Edits to a nanobody against the sulfur carrier protein ThiS

The target was the sulfur carrier protein ThiS from Alteromonadaceae.

Target sequence: MINIEFNGQAQSLDAELNIEQLLALHQQAPEGIAVVLNGNIVTRSEWASTKLADQAKVRVFRAIAGG

Starting nanobody, numbered sequentially along the chain: QVQLQESGGGLVQAGGSLRLSCAASGRLSGIDHMGWFRQAPGKEREFVAAIKWSDGSPNYADSVKGRFTISRDNAKNTVYLQMNSLKPEDTAVYYCAALYADSEDDAELYWGQGTQVTVSS

Modelled complex:
Amino acid sequence: MINIEFNGQAQSLDAELNIEQLLALHQQAPEGIAVVLNGNIVTRSEWASTKLADQAKVRVFRAIAGG
Amino acid sequence: QVQLQESGGGLVQAGGSLRLSCAASGRLSGIDHMGWFRQAPGKEREFVAAIKWSDGSPNYADSVKGRFTISRDNAKNTVYLQMNSLKPEDTAVYYCAALYADSEDDAELYWGQGTQVTVSS
Repeated sequence: MINIEFNGQAQSLDAELNIEQLLALHQQAPEGIAVVLNGNIVTRSEWASTKLADQAKVRVFRAIAGG
Repeated sequence: QVQLQESGGGLVQAGGSLRLSCAASGRLSGIDHMGWFRQAPGKEREFVAAIKWSDGSPNYADSVKGRFTISRDNAKNTVYLQMNSLKPEDTAVYYCAALYADSEDDAELYWGQGTQVTVSS
């Protein structure tokens, strides 16, 4: 078990999740978002190969549809 | 609410250079990153470069490393993208992007209207 932050909120996870799986867990469509891990942008092609470590800080920035 | 205005696009021959600018206005205190994405016709919008606003450190897509340089002017809330050694593959609409986060709001991604860059062979 690891403890991470997702958009500023603490969350406990299985230590084997990657960014793609984390986004799926939170029902995040991959279109129109940018992901920042520990202050660094992680591109969409890197999500599946980027595993989350304990204390990781993940921010997901979503485009504002319609406004 | 953040507004982004790009400028500097145009038509250039392969091997040439362009410099893009993006000025931010509105509620600027929550900017986390500012930078650039691009979208060629029929393709997904892809990351190009960004500056982390807290310390000014840059991040680049592999396809542009060594050719593009991102910089900022904090006093003007403006980011610049110096594009050197341009290739036809760099042809796209370039969008300024701001990753905005407030401790009380959801994390938000703002886009400009885009500026066309066309690189002819």

All structures and binding outcomes here were computed, and none was measured.

Trial 1. With p.Ala101Arg and p.Ala107Leu in the binder, the complex was predicted to be far less stable than with the incumbent, the starting nanobody. Both CDR3 alanines had rested against the target's Phe61, and Ala107 had also made a backbone hydrogen bond with the backbone of target Arg62. The variant could not be placed reliably, so its contacts were unknown. An arginine at 101 might have been repelled by the target's nearby Arg59, but the two edits could not be separated.

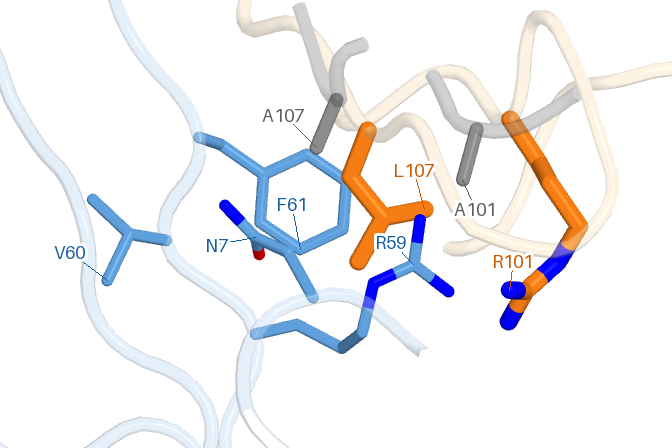
p.Ala101Arg and p.Ala107Leu laid onto the earlier pose near target Asn7, Arg59, Val60 and Phe61, with old side chains gray, new ones orange and target residues blue. Here and below, any dashes link polar atoms that lie close in one sampled model; a bond that most other predictions lack is treated as absent in the text.

Trial 2. Against ThiS, p.Glu108Val made for an essentially unchanged predicted binder, and the incumbent stayed. This CDR3 position lay against the target's Ile64 as either glutamate or valine. The contact apparently needed only some side-chain carbon, with the acidic group contributing little.

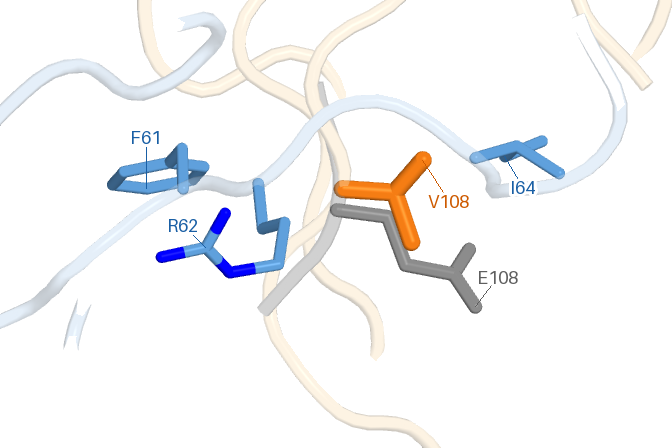
p.Glu108Val with target Phe61, Arg62 and Ile64.

Trial 3. If tested, p.Lys52Arg was expected to come out about level with the incumbent, and it was not kept. In CDR2, Lys52 had leaned on the target's Gly39, whereas arginine hydrogen-bonded to that residue's backbone. Exchanging one contact for another, with the positive charge preserved, seemed an even trade.

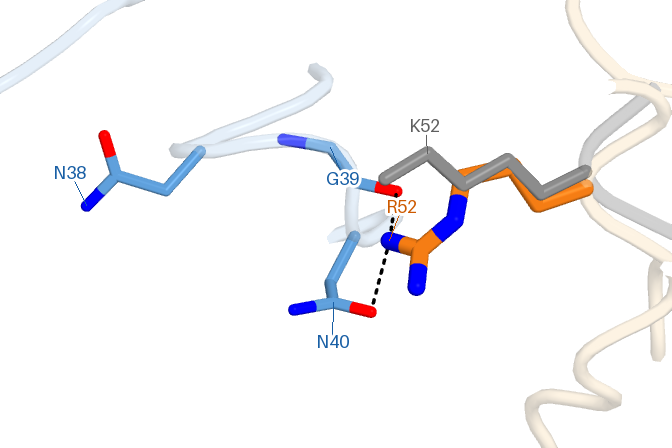
p.Lys52Arg with target Asn38, Gly39 and Asn40.

Trial 4. What p.Asn59Gln and p.Glu108Thr produced together was much tighter predicted binding, and this variant became the incumbent. In CDR2, Asn59 had hydrogen-bonded to the backbone of target Ile41. Glutamine, one methylene longer, kept that bond and also nestled against the isoleucine. In CDR3, Thr108 only grazed target Phe61, Arg62 and Ile64, giving up the glutamate's firmer contact with Ile64. The added packing at 59 was a plausible source of the gain, but neither edit was tried alone.

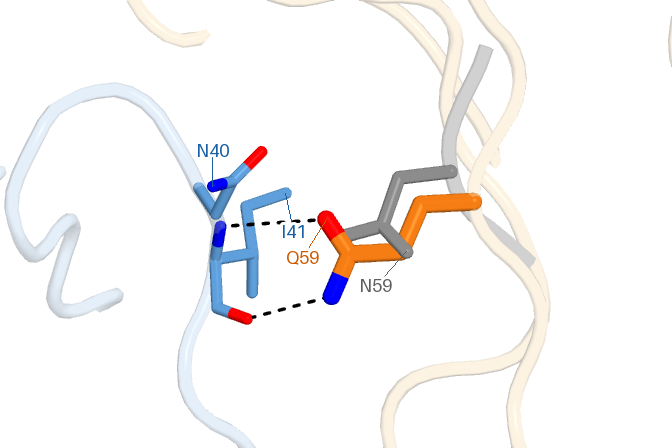
p.Asn59Gln with target Asn40 and Ile41.

Trial 5. Once the binder acquired p.Leu109Tyr, the modelled complex was less stable, so the incumbent stood. Leu109 in CDR3 had fitted among target Ile33, Phe61, Arg62 and Ala63 while pairing its backbone with that of Arg62. Tyrosine kept the pairing, added a backbone bond to target Ile64 and reached Ala34, but lost the packing with Ile33 and Arg62. A flat ring may have suited this spot less well than a branched aliphatic chain.

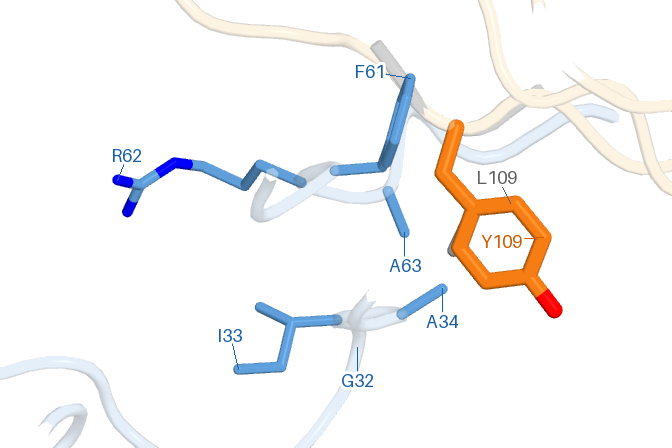
p.Leu109Tyr with target Ile33, Ala34, Phe61, Arg62 and Ala63.

Trial 6. p.Leu109Phe made for a worse predicted binder and was dropped. Phenylalanine retained all of the leucine's partners and added both packing with target Ala34 and a backbone bond to target Ile64, so the contacts did not explain the loss. Since both aromatics fell behind, ring size or shape was a likelier problem than the tyrosine hydroxyl.

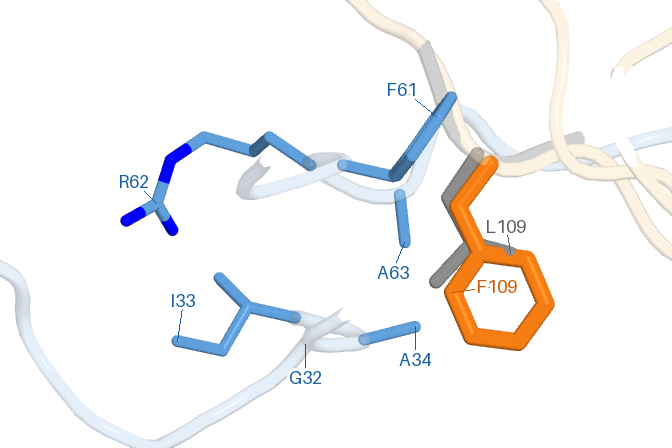
p.Leu109Phe with target Ile33, Ala34, Phe61, Arg62 and Ala63.

Trial 7. The pair p.Asp32Leu and p.Ala50Phe was predicted to finish far behind the incumbent and was discarded. Asp32 in CDR1 had lain against the target's Phe61, and Ala50 in CDR2 had just brushed target Ile41. No trustworthy binding arrangement emerged for the variant. A phenyl ring at 50 could have crowded the binder residues already surrounding Ile41, though losing the acid at 32 might also have mattered.

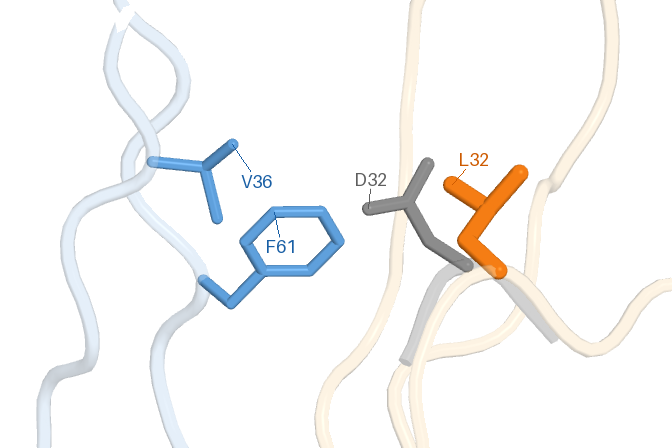
p.Asp32Leu laid onto the earlier pose, with target Val36 and Phe61.

Trial 8. p.Leu99Tyr left predicted binding about unaltered and was not adopted. Leu99 in CDR3 had covered a hydrophobic patch formed by target Ala34, Ile41 and Phe61, and tyrosine extended that coverage to Val36. Elsewhere, binder Trp111 gained contact with target Ala63, while binder Leu109 lost its packing with target Ile33 and Arg62. The larger ring seemed to redistribute contact without a net benefit.

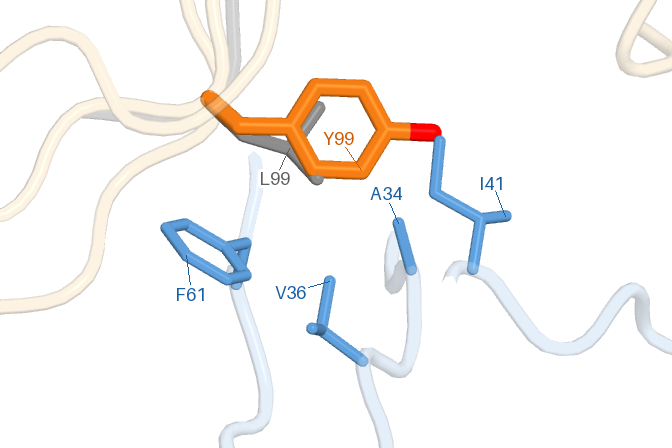
p.Leu99Tyr with target Ala34, Val36, Ile41 and Phe61.

Trial 9. With p.Lys52Arg, now on the background containing Gln59 and Thr108, the computed complex was about as stable as before, and lysine stayed. Here both lysine and arginine touched target Gly39 and hydrogen-bonded to its backbone. Arginine added a bond to target Asn40, which binder Gln59 now contacted too. A new polar bond has to repay the cost of displacing water, which may be why this one earned nothing.

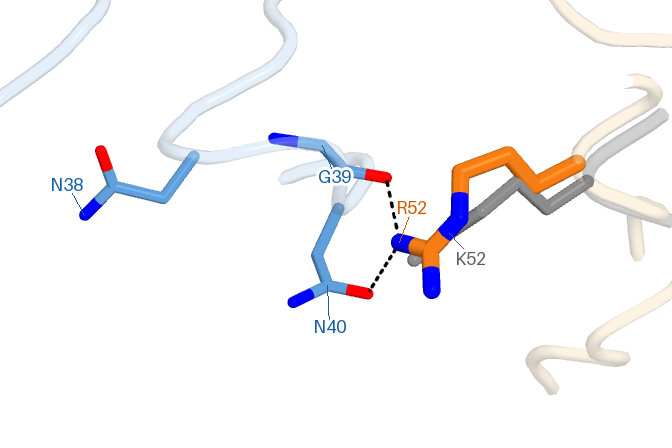
p.Lys52Arg with target Asn38, Gly39 and Asn40.

Trial 10. Together, p.Asp32Glu and p.Tyr100Asp made for a predicted binder about equal to the incumbent, and neither was carried forward. The longer acid at 32 exchanged contact with target Phe61 for a salt bridge to target Arg59. Position 100 in CDR3 only skimmed Phe61 as either tyrosine or aspartate, suggesting that its ring was not central to binding. Additional contacts from binder Phe47, Gln59 and Leu109 did not tip the balance.

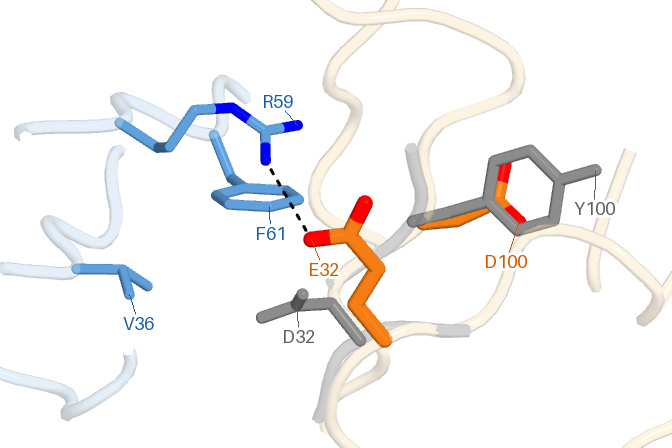
p.Asp32Glu and p.Tyr100Asp with target Val36, Arg59 and Phe61.

Trial 11. A variant with p.Leu99Gly and p.Leu109Ile was expected to come out roughly level with the incumbent, which remained in place. Glycine gave up nearly all of Leu99's hydrophobic contact. Ile109 kept target Phe61 and Arg62, including the backbone bond, but lost Ile33 and Ala63. Binder His33 also lost its bond to target Gly39. In return, binder Phe47 and Trp111 gained hydrogen bonds to target Thr43 and Gly32, respectively, and binder Gln59 reached target Asn40. These may have compensated, although the contacts did not really explain why so much lost packing cost so little.

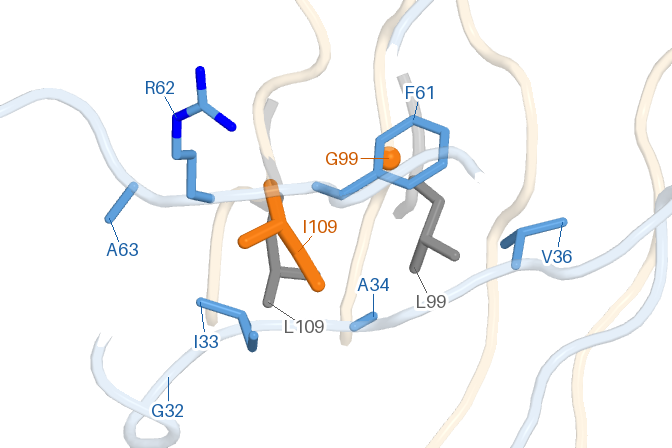
p.Leu99Gly and p.Leu109Ile with target Ile33, Ala34, Val36, Phe61, Arg62 and Ala63.

Trial 12. What p.Asp32Pro and p.Leu109Asn produced was far weaker predicted binding, and both were set aside. The model found no dependable placement to compare with the old contacts, Asp32 against target Phe61 and Leu109 in its largely nonpolar niche. Proline could have distorted CDR1, and asparagine put a polar amide where hydrocarbon had been. Either or both might have been responsible.

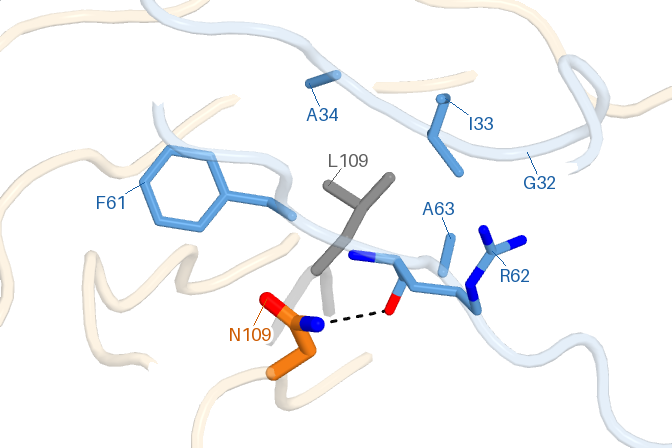
p.Leu109Asn with target Ile33, Ala34, Phe61, Arg62 and Ala63.

Trial 13. When the binder acquired p.Ala107Arg, the complex was predicted to be more stable, and the variant became the incumbent. Arginine preserved the alanine's contact with target Phe61 and its backbone bond to target Arg62, while also lying along target Val60 and Asn7 and hydrogen-bonding to the latter. Its long stem and polar tip probably let it use surface beyond alanine's reach, something the shorter, nonpolar leucine of trial 1 could not have done in the same way. Binder Phe47, Gln59 and Leu109 gained contacts as well, but those had also appeared in trial 10 without benefit.

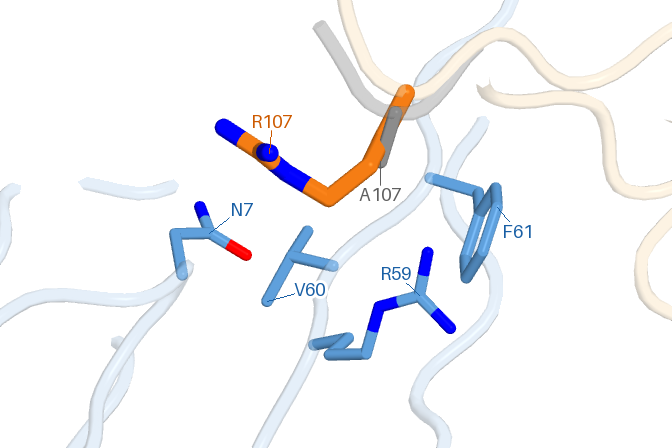
p.Ala107Arg with target Asn7, Arg59, Val60 and Phe61.

Trial 14. Combining p.Gln59Val and p.Leu109Gly made for a far worse predicted binder, so the incumbent held. Binder Gln59 had contacted target Asn40 and Ile41 and bonded to the Ile41 backbone, while Leu109 had sat among target Ile33, Ala34, Phe61, Arg62 and Ala63. The variant's position on the target was too uncertain to interpret. Valine has no side-chain hydrogen-bonding group and glycine has no side chain to pack, so two anchors were presumably weakened at once.

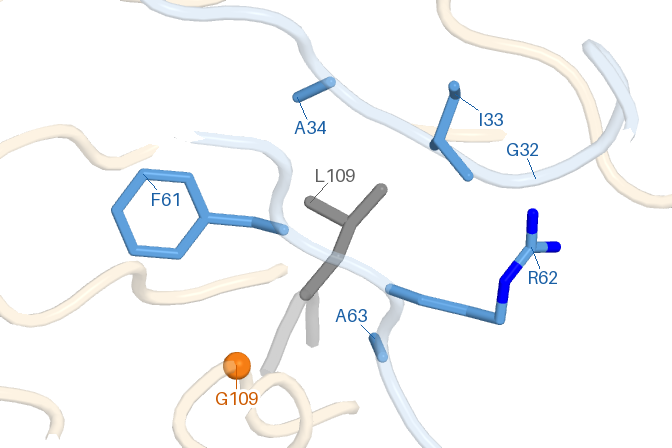
p.Leu109Gly with target Ile33, Ala34, Phe61, Arg62 and Ala63.

Trial 15. p.Ala101Gln was predicted to come out ahead of the incumbent, and it took over that role. Ala101 had by then been only lightly in contact with target Arg59 and Phe61. Glutamine reached far enough to hydrogen-bond to Arg59, and binder Arg107 settled against that residue too. A neutral amide can accept a bond from arginine without adding positive charge, which might explain the contrast with the Arg101 variant of trial 1.

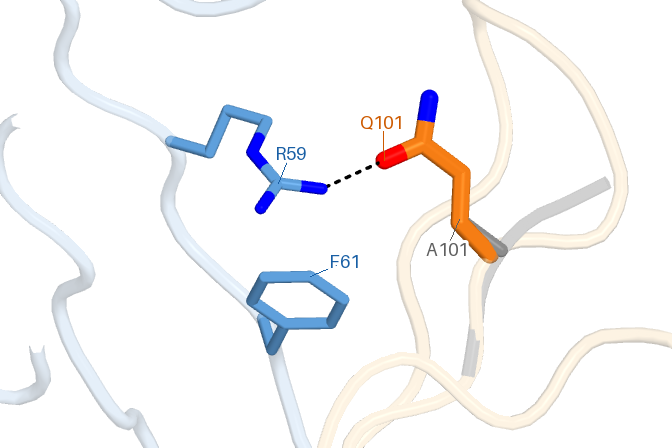
p.Ala101Gln with target Arg59 and Phe61.

Trial 16. p.His33Lys with p.Tyr100Lys produced much weaker predicted binding and was not retained. His33 in CDR1 had rested on target Val36 and Ile41 and hydrogen-bonded to the Gly39 backbone, whereas Tyr100 had hardly reached target Phe61. No credible pose was obtained for the variant. Lysine may have been a poor substitute for a compact ring on that hydrophobic surface, and the extra positive charge near target Arg59 could also have hurt. The pairing left the cause unresolved.

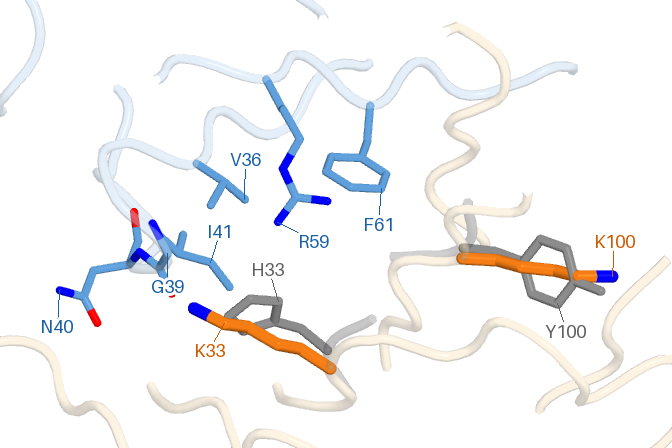
p.His33Lys and p.Tyr100Lys laid onto the earlier pose, with target Val36, Gly39, Ile41, Arg59 and Phe61.

The best design overall was that of trial 15, carrying p.Asn59Gln, p.Ala101Gln, p.Ala107Arg and p.Glu108Thr. It was predicted to bind far better than the starting nanobody, with a confidently modelled interface.

Final sequence: QVQLQESGGGLVQAGGSLRLSCAASGRLSGIDHMGWFRQAPGKEREFVAAIKWSDGSPQYADSVKGRFTISRDNAKNTVYLQMNSLKPEDTAVYYCAALYQDSEDDRTLYWGQGTQVTVSS

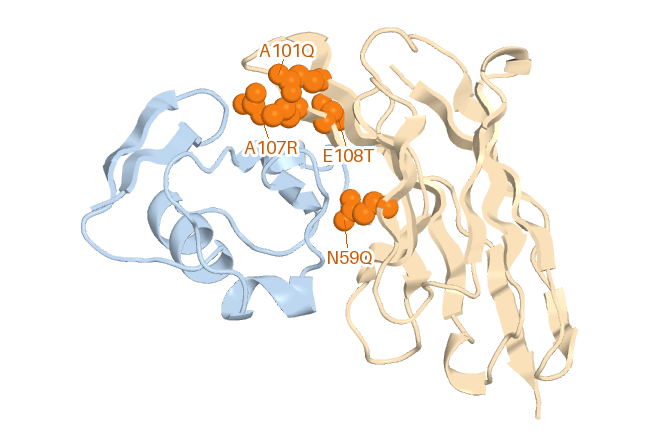
The final complex, with the target pale blue, the binder pale orange and side chains that differ from the start as orange spheres.

For ThiS, the predictions favored a binder that covered the hydrophobic strand surface around target Ala34, Val36, Ile41 and Phe61 and paired its CDR3 backbone with target Arg62 through positions 107 and 109. Leucine was preferred to aromatics at binder position 109, while isoleucine was tolerated in a double edit. Binder His33 and Phe47 flanked target Ile41, and the final model had salt bridges from binder Asp32 to target Arg59 and from binder Glu44 to target Arg44.

The predicted gains came with longer side chains bearing polar tips: Arg107 reaching target Asn7, Gln101 reaching target Arg59 and, alongside Thr108, Gln59 lying against target Ile41. Binder positions 52, 99 and 108 were comparatively permissive, and position 100 accepted an acid in a double edit. Binder Asp62 remained near the like-charged target Glu46, a possible liability that was never explored.

Besides rings at 109, the predictions argued against combinations that made 109 polar or removed its side chain, removed the acid at 32 or the amide at 59, put bulk at 50, or placed positive charge at 33, 100 or 101. Each of those came from a double edit, so the evidence against any single one was tentative.